# Side-chain swaps in an antibody against a hydrogenase maturation factor

The target is a hydrogenase maturation factor from Sulfolobaceae.

Target sequence: MCLSFPARVVQVEDPIAFVDYGNNVIEPVLLNGFEDIKEGDYVVVSYGMIMEKISEEEFREMLKYEEELARVVQDV

Starting antibody Fv, numbered sequentially along each chain: VH: EVQLVQSGAEVKKPGASVKVSCKASGYTFIYDNIHWVRQAPGQGLEWIGYIFLFNGRTTYRRKFQGRVTMTADTSTSTVYMELSSLRSEDTAVYYCAREDFRRGYKRSLYYWGQGTLVTVSS VL: DVQVTQSPSSLSASVGDRVTITCRSSQSLLSSYGSNRLSWYLHKPGKAPQLLIYEASKRASGVPDRFSGSGSGTDFTLTISSLQPEDFATYYCQQGEDKPFTFGQGTKVEIK

The two are predicted to dock like this:
């Protein structure tokens, strides 16, 4: 099962992007051959690497979905 | 806690080379950058360049291009800076410093070595 | 290259004085991520530089409350609200927006 996470690019040091998943915890991921990733870009991360570049709107929609999913899985 | 420990003072003649080491003790995060900064007597701080520990990629300030080489040995957590064709103007204290993105010190140098005095005199 | 220029180059002050140092950048240091990439350092002879302020206004770990930073874009200020004996040193601003990183020429704070 592939889990995909929206993130914002904070810094790029080829071949690594340092990304923020919206919680101010910065993590290294692989650029995965993307040559046009820059600071401030929004991306989707899977398997520790960038899978696609997305819009700010898409990023915010994906964060809303993750928050809704977290609320559904509350007890136990 | 992270400490950066540099090699000892050096006295060199013009035309020689010097190689300064910078060893990280404690935890070293290979996704960080190690920068080199110097201060000549009576002068301010001057950035020389940096090395990305992950793959050894370097960026040097233009005035040092061709004279400076930075390398890293991740197995010993040690970075080296070599400066060749030394002149009297290269007399300075040389510092290594760590850019640590994880602690919020992005594009800032929080961890500094103690400095290495390099004296170039005939 | 991005240039940063400090003012004044030196000043004389007494313990307890309020000290203000300015730094002006040749280009905006406000990143597309929304951070001002300007840092302030304290440097004493025989010691390594010490990071005081990062991202223009954030105090580094262990830095006393008397140090504060402000400004955005091209104009930045370091303020020492009440100068202490250990604060007599040279202060540097540093831009980190673009490579090469560059430092201001320094501001020497001396005892009056």
């Amino acid at each position: 099962m592939c889990l995909s996470f929206p993130a914002r690019v904070v810094q790029v040091e080829d071949p690594i992007a340092f990304v923020d998943y919206g919680n101010n915890v910065i993590e290294p991921v692989l650029l995965n051959g993307f040559e046009d990733i820059k600071e401030g870009d929004y991306v989707v991360v899977s398997y520790g690497m960038i899978m696609e570049k997305i819009s700010e709107e898409e990023f915010r929609e994906m964060l809303k979905y993750e928050e809704e999913l977290a609320r559904v899985v509350q007890d136990v | 806690e992270v400490q950066l420990v540099q090699s000892g003072a050096e006295v060199k003649k013009p035309g020689a080379s010097v190689k300064v080491s910078c060893k990280a003790s404690g935890y070293t995060f290979i996704y960080d950058n190690i920068h080199w900064v110097r201060q000549a007597p009576g002068q301010g701080l001057e950035w020389i360049g940096y090395i990305f520990l992950f793959n050894g990629r370097t960026t040097y300030r233009r005035k040092f291009q061709g004279r400076v080489t930075m390398t890293a040995d991740t197995s010993t957590s040690t970075v080296y800076m070599e400066l060749s064709s030394l002149r009297s103007e290269d007399t300075a204290v040389y510092y290594c410093a760590r850019e640590d993105f994880r602690r919020g010190y992005k594009r800032s140098l929080y961890y500094w070595g103690q400095g290495t005095l390099v004296t170039v005199s005939s | 290259d991005v240039q940063v220029t400090q003012s004044p180059s030196s000043l004389s002050a007494s313990v307890g004085d309020r000290v203000t140092i300015t730094c002006r950048s040749s280009q905006s240091l406000l990143s597309s991520y929304g951070s001002n990439r300007l840092s302030w350092y304290l440097h004493k002879p025989g010691k390594a530089p010490q990071l005081l302020i990062y991202e223009a206004s954030k105090r580094a770990s262990g830095v006393p409350d008397r140090f504060s930073g402000s400004g955005s874009g091209t104009d930045f200020t370091l303020t020492i609200s009440s100068l202490q004996p250990e604060d007599f040193a040279t202060y540097y601003c540093q831009q980190g927006e673009d490579k090469p990183f560059t430092f201001g020429q320094g501001t020497k704070v001396e005892i009056k």

Every structure and outcome here is a computed view of the interface, and none is a laboratory measurement.

## Trial 1

Does swapping heavy-chain F to K at position 52 make the modelled antibody less effective at binding?

Prediction: Yes, far less effective. F52 rests against target E13 and I16, and with lysine no reliable pose emerges. Although lysine could in principle pair with E13, the site seems to need the ring's broad nonpolar surface. The starting design remains the current lead.

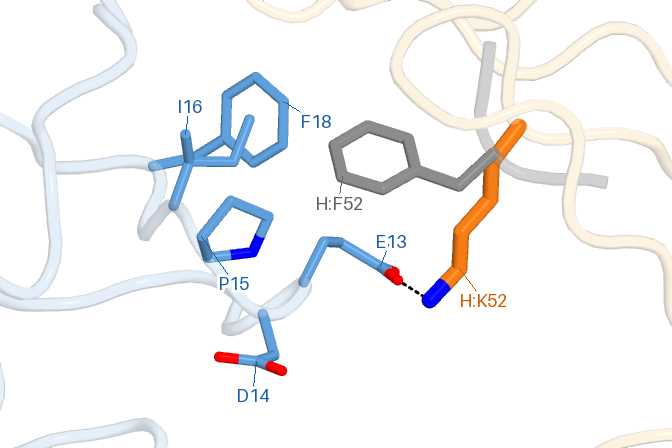
Heavy-chain F to K at position 52, with the old side chain gray, the new one orange, and target E13, I16 and their neighbours blue. Throughout, dashed lines are the polar contacts of just the one model drawn; the text counts only contacts that most of the models share.

## Trial 2

Is any binding benefit expected from heavy-chain K to I at position 106?

Prediction: Yes, a benefit. Both side chains touch target V10, but isoleucine probably suits that nonpolar neighbour better because it carries no charge. Heavy-chain R107 replaces heavy-chain E99 in hydrogen bonding to target Q11, while target E39 gains a hydrogen bond from light-chain S31 and contact with light-chain Y33. This becomes the current lead.

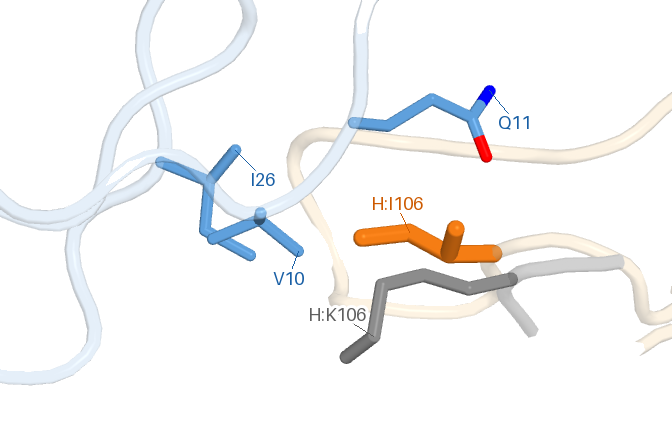
Heavy-chain K to I at position 106, beside target V10, Q11 and I26.

## Trial 3

Does heavy-chain F to R at position 101 help or harm predicted binding?

Prediction: Neither, really. Arginine keeps the contact with target F18, adding a hydrogen bond to target Q11 and a salt bridge to target E13. However, heavy-chain N55 and R107 and light-chain S31 lose hydrogen bonds to the target, which may offset the gains. The current lead stays.

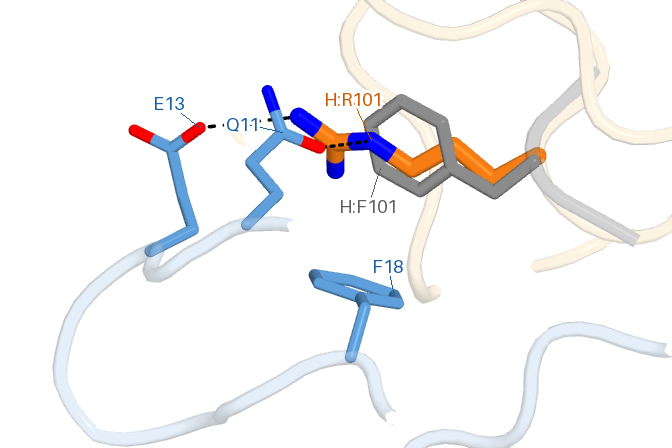
Heavy-chain F to R at position 101, with target Q11, E13 and F18.

## Trial 4

Is modelled binding tighter or looser after light-chain S to Y at position 32?

Prediction: Looser. S32 makes a backbone hydrogen bond to target R8, whereas tyrosine lies against target K38 and G40. Light-chain S31 also loses its bond to target E39. The bulky ring may pull the loop out of position, and the swap is dropped.

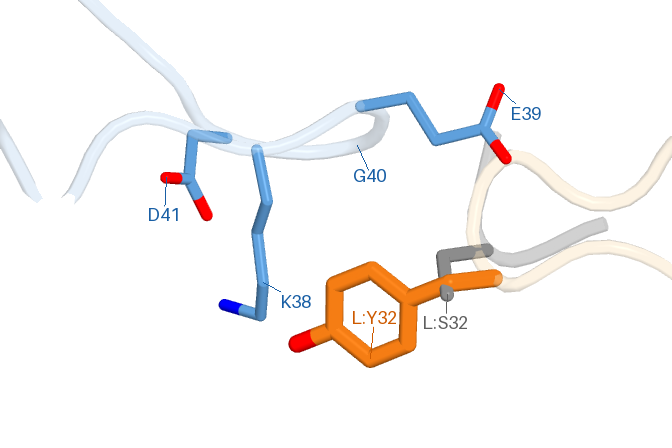
Light-chain S to Y at position 32, near target K38 through D41.

## Trial 5

How does light-chain S to I at position 31 compare with the current lead?

Prediction: It probably underperforms by a wide margin. S31 hydrogen bonds to target E39, while the isoleucine variant cannot be placed reliably. A branched, nonpolar side chain may fit poorly beside that acidic residue. Serine stays.

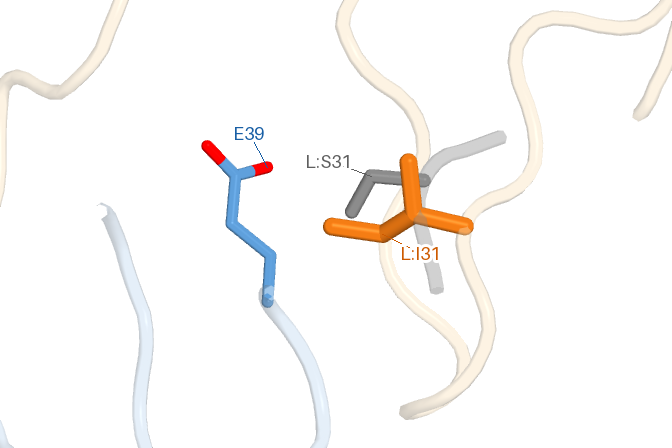
Light-chain S to I at position 31, beside target E39.

## Trial 6

True or false: heavy-chain Y to M at position 31, with heavy-chain F to L at position 52, strengthens predicted binding?

Prediction: False; binding gets much weaker. Y31 covers target I16, F18 and P28, and F52 meets target E13, I16 and F18. The variant has no dependable pose. Both replacements are nonpolar, so aromatic shape may matter, though neither swap can be blamed alone. Both are dropped.

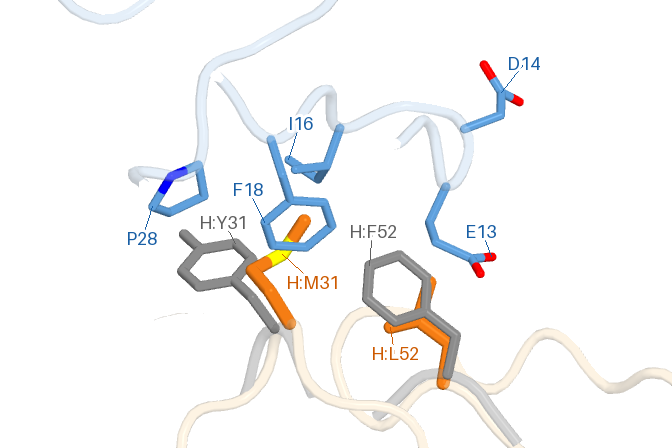
Heavy-chain Y to M at position 31 and F to L at position 52, overlaid on the earlier pose near target E13, I16, F18 and P28.

## Trial 7

Do heavy-chain F to K at position 52 and R to L at position 102 make the modelled binder less effective?

Prediction: Yes, far less effective. F52 sits against target E13, I16 and F18, while R102 only grazes target I26. No trustworthy pose remains. Lysine at 52 did the same alone, so it is probably sufficient to explain the loss. Neither swap is kept.

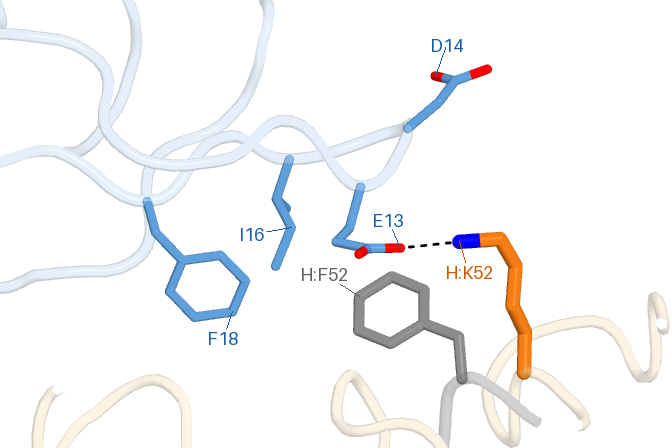
Heavy-chain F to K at position 52, with target E13, D14, I16 and F18.

## Trial 8

Is there any computed binding benefit from heavy-chain F to W at position 54?

Prediction: No benefit, no harm. Either ring lies against target P15 and I16, so the larger one finds no new partner. Light-chain R37 loses its hydrogen bond to the backbone of target V10. The current lead keeps phenylalanine.

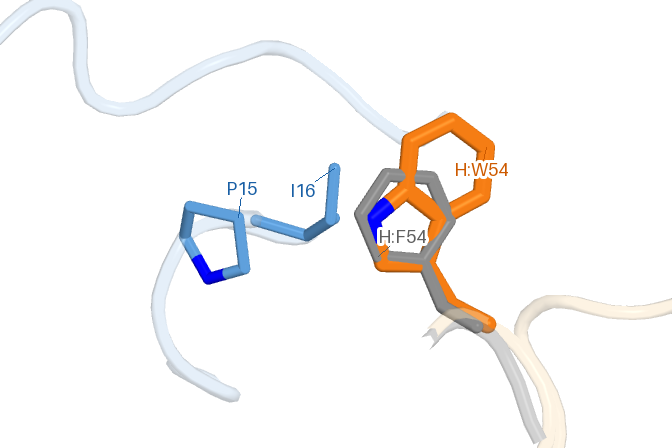
Heavy-chain F to W at position 54, beside target P15 and I16.

## Trial 9

Put plainly, does heavy-chain R to S at position 102 help or harm expected binding?

Prediction: Neither. Both residues merely brush target I26, which suggests that the long, charged side chain contributes little here. The swap is not carried forward.

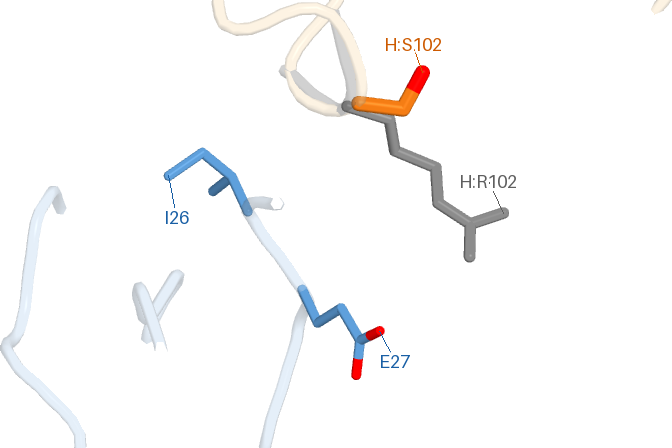
Heavy-chain R to S at position 102, near target I26 and E27.

## Trial 10

Is predicted binding tighter or looser after heavy-chain F to P at position 101 and I to F at position 106?

Prediction: Neither, really. Proline still touches target F18, and F106 extends beyond target V10 to Q11, F18 and I26. Meanwhile, heavy-chain N33 loses its hydrogen bond to target E13, and heavy-chain F52 loses contact with target F18. These changes may cancel, and the current lead stands.

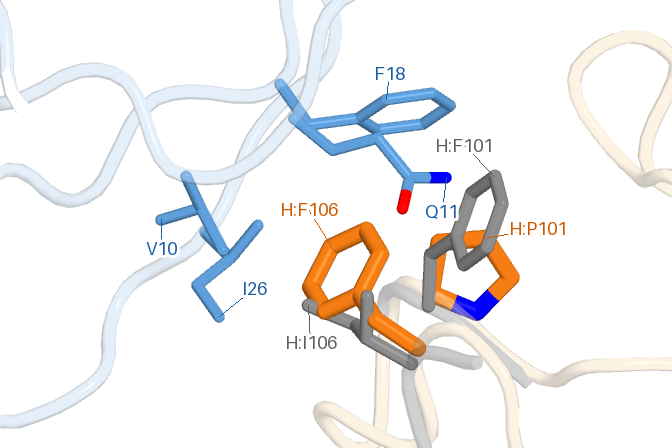
Heavy-chain F to P at position 101 and I to F at position 106, with target V10, Q11, F18 and I26.

## Trial 11

How do heavy-chain F to I at position 54 and F to L at position 101 fare against the current lead?

Prediction: The pair probably underperforms. Position 54 keeps target I16 but loses P15, while position 101 keeps target F18 and adds Q11. Heavy-chain R57 gains a salt bridge to target E13, and heavy-chain R107 loses its bond to target Q11. Uncovering P15 is a plausible cost, but neither swap is tested alone. Both are dropped.

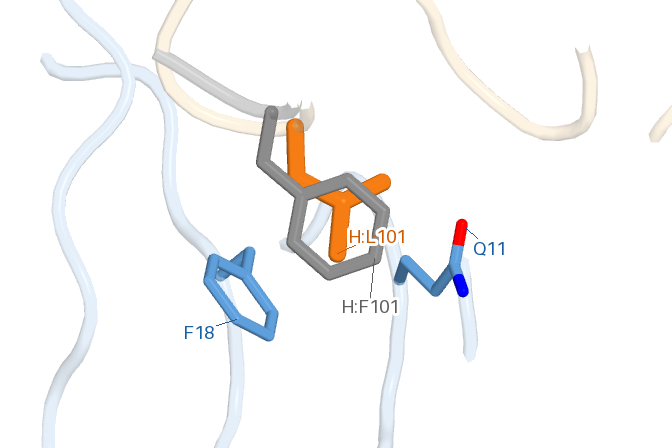
Heavy-chain F to L at position 101, beside target Q11 and F18.

## Trial 12

True or false: heavy-chain N to Y at position 55, with light-chain S to H at position 31, strengthens modelled binding?

Prediction: False; binding weakens. N55 hydrogen bonds to the backbone of target D14, and S31 to target E39. The variant sits differently, with Y55 against target F18 and H31 touching target K38 and hydrogen bonding to target D41. One or both larger side chains may not fit the earlier pose. Neither is kept.

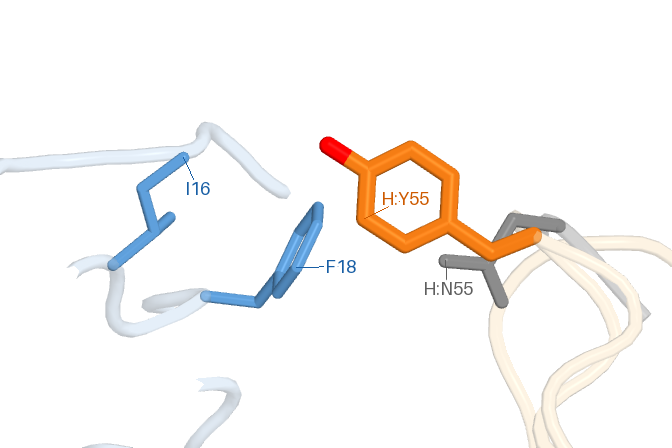
Heavy-chain N to Y at position 55, near target I16 and F18, with the old binder overlaid on the new pose.

## Trial 13

Do heavy-chain N to Y at position 55 and light-chain Y to R at position 33 make predicted binding less effective?

Prediction: Yes, much less effective. N55 bonds to the backbone of target D14. Y33 lies against target R8, V10 and E39, hydrogen bonds to target D20, and makes a backbone bond to R8. The variant finds no convincing pose. Arginine may be repelled by target R8, but the swaps' effects cannot be separated. The current lead stays.

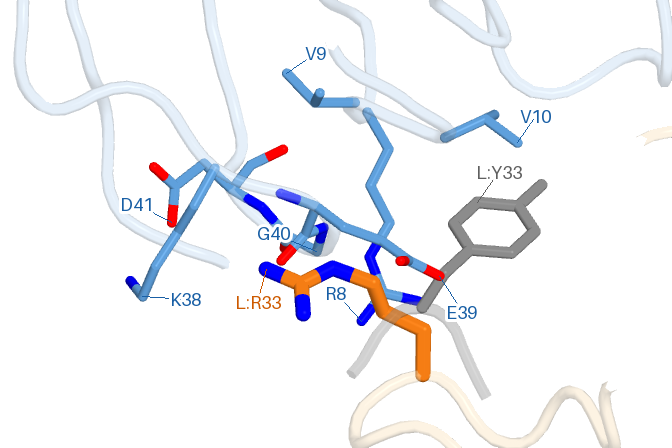
Light-chain Y to R at position 33, overlaid on the earlier pose near target R8, V10 and E39.

## Trial 14

Is any binding benefit expected from heavy-chain N to D at position 33?

Prediction: None; it is a major liability. N33 hydrogen bonds to target E13, and with aspartate the pose becomes uncertain. Aspartate is similar in size but puts a negative charge in place of a hydrogen bond donor, so repulsion from E13 is the likely cause. The swap is dropped.

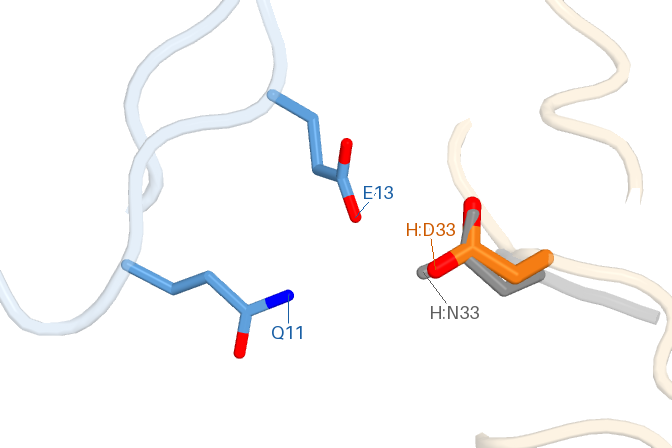
Heavy-chain N to D at position 33, with target Q11 and E13.

## Trial 15

Does light-chain S to F at position 31 help or harm computed binding?

Prediction: It harms. The hydrogen bond to target E39 gives way to simple contact. Light-chain S32 and Y33 lose their backbone bonds to target R8, and Y33 loses its bond to target D20. Bulk appears to disturb this loop, consistent with the isoleucine and histidine trials. Serine stays.

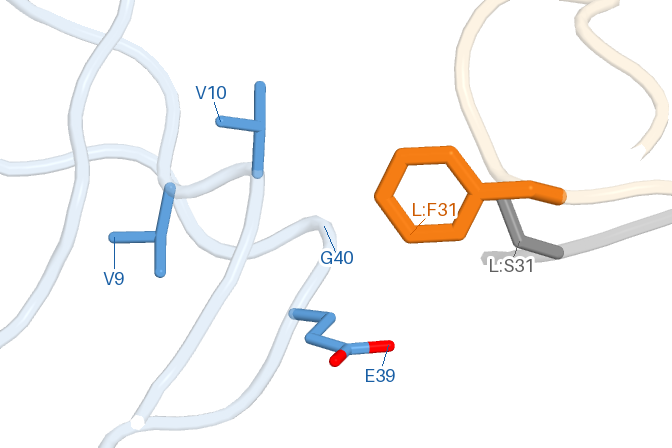
Light-chain S to F at position 31, near target V9, V10, E39 and G40.

## Trial 16

Is modelled binding tighter or looser after heavy-chain F to R at position 101 and R to T at position 107?

Prediction: Tighter. R101 again keeps target F18 while adding a hydrogen bond to target Q11 and a salt bridge to target E13. Position 107 gives up its hydrogen bond to Q11 and its salt bridge to target E39, and threonine only skims Q11. Light-chain S31 also loses its bond to E39.

Since R101 alone makes little difference, T107 appears to help in its company, perhaps by easing competition between arginines around Q11. The pair enters the current lead.

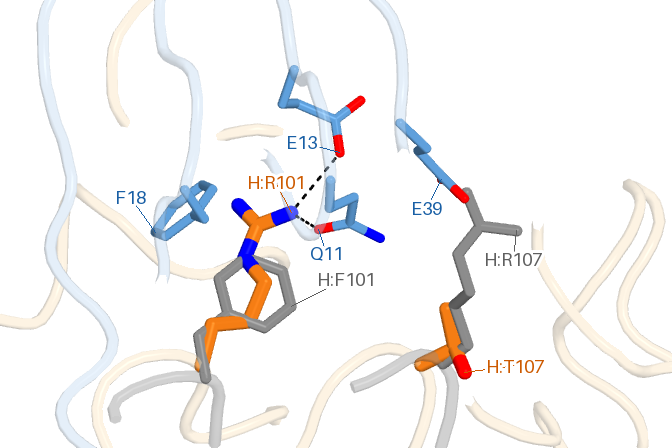
Heavy-chain F to R at position 101 and R to T at position 107, with target Q11, E13, F18 and E39.

## Trial 17

How does heavy-chain N to S at position 33 compare with the current lead?

Prediction: It probably outperforms it. Serine gives up the hydrogen bond to target E13 and makes no lasting contact. Heavy-chain F52 regains contact with target F18, lost in the previous trial, while heavy-chain R102 loses a salt bridge to target E27. The contacts do not clearly explain the gain, though a smaller residue may let its neighbours settle. This becomes the current lead.

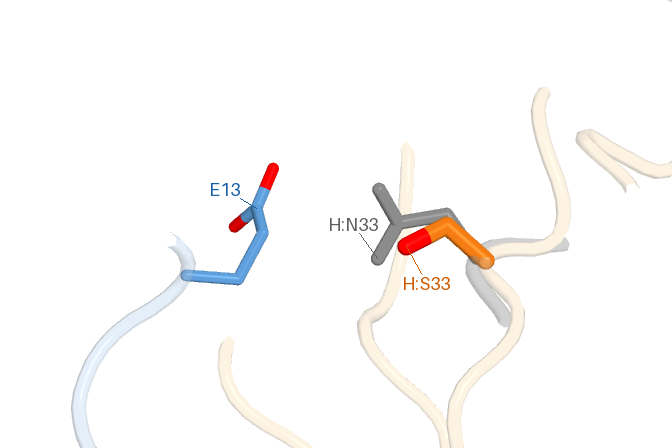
Heavy-chain N to S at position 33, beside target E13.

## Trial 18

True or false: light-chain E to Y at position 97 strengthens predicted binding?

Prediction: False; binding is essentially unchanged. E97 sits near the similarly negative target E39. Tyrosine removes that charge but finds no steady partner, suggesting that the repulsion costs little. The swap is not kept.

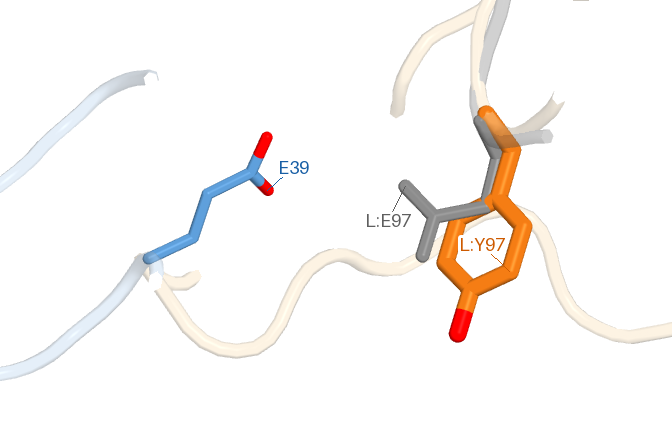
Light-chain E to Y at position 97, near target E39.

## Which design comes out best?

The design from trial 17 is predicted to bind far better than the start, with moderate confidence in its interface. Its swaps are all heavy-chain: N to S at position 33, F to R at position 101, K to I at position 106 and R to T at position 107.

Final sequence: VH: EVQLVQSGAEVKKPGASVKVSCKASGYTFIYDSIHWVRQAPGQGLEWIGYIFLFNGRTTYRRKFQGRVTMTADTSTSTVYMELSSLRSEDTAVYYCAREDRRRGYITSLYYWGQGTLVTVSS VL: DVQVTQSPSSLSASVGDRVTITCRSSQSLLSSYGSNRLSWYLHKPGKAPQLLIYEASKRASGVPDRFSGSGSGTDFTLTISSLQPEDFATYYCQQGEDKPFTFGQGTKVEIK

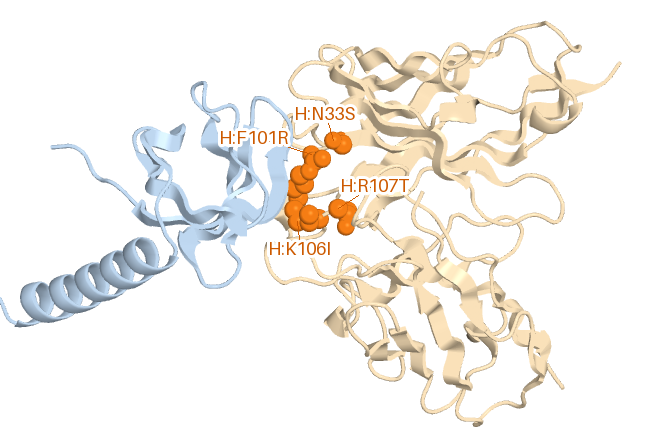
The whole final complex, with the target pale blue, the binder pale orange, and side chains that differ from the start as orange spheres.

## What does this target want from a binder?

The predictions favor aromatic rings at heavy-chain positions 31, 52 and 54, covering the nonpolar patch of target P15, I16, F18 and P28. The evidence is most direct at 52. They also favor a nonpolar residue at heavy-chain 106 against target V10.

Around target Q11 and E13, they favor heavy-chain R101 paired with T107, and a small, neutral serine at heavy-chain 33. Heavy-chain Y50, N55 and E99 supply hydrogen bonds to target E13, the D14 backbone and Q11, respectively.

Small light-chain serines at 31 and 32 are preferred, probably because they keep the loop against target R8 and let light-chain Y33 reach target V10 and D20. Light-chain R37 pairs with target E39.

The predictions argue against lysine at heavy-chain 52, a negative charge at heavy-chain 33, and bulk at light-chain 31 or 32. Added contacts alone do not ensure better predicted binding, so each swap is best judged together with what its neighbours gain or lose.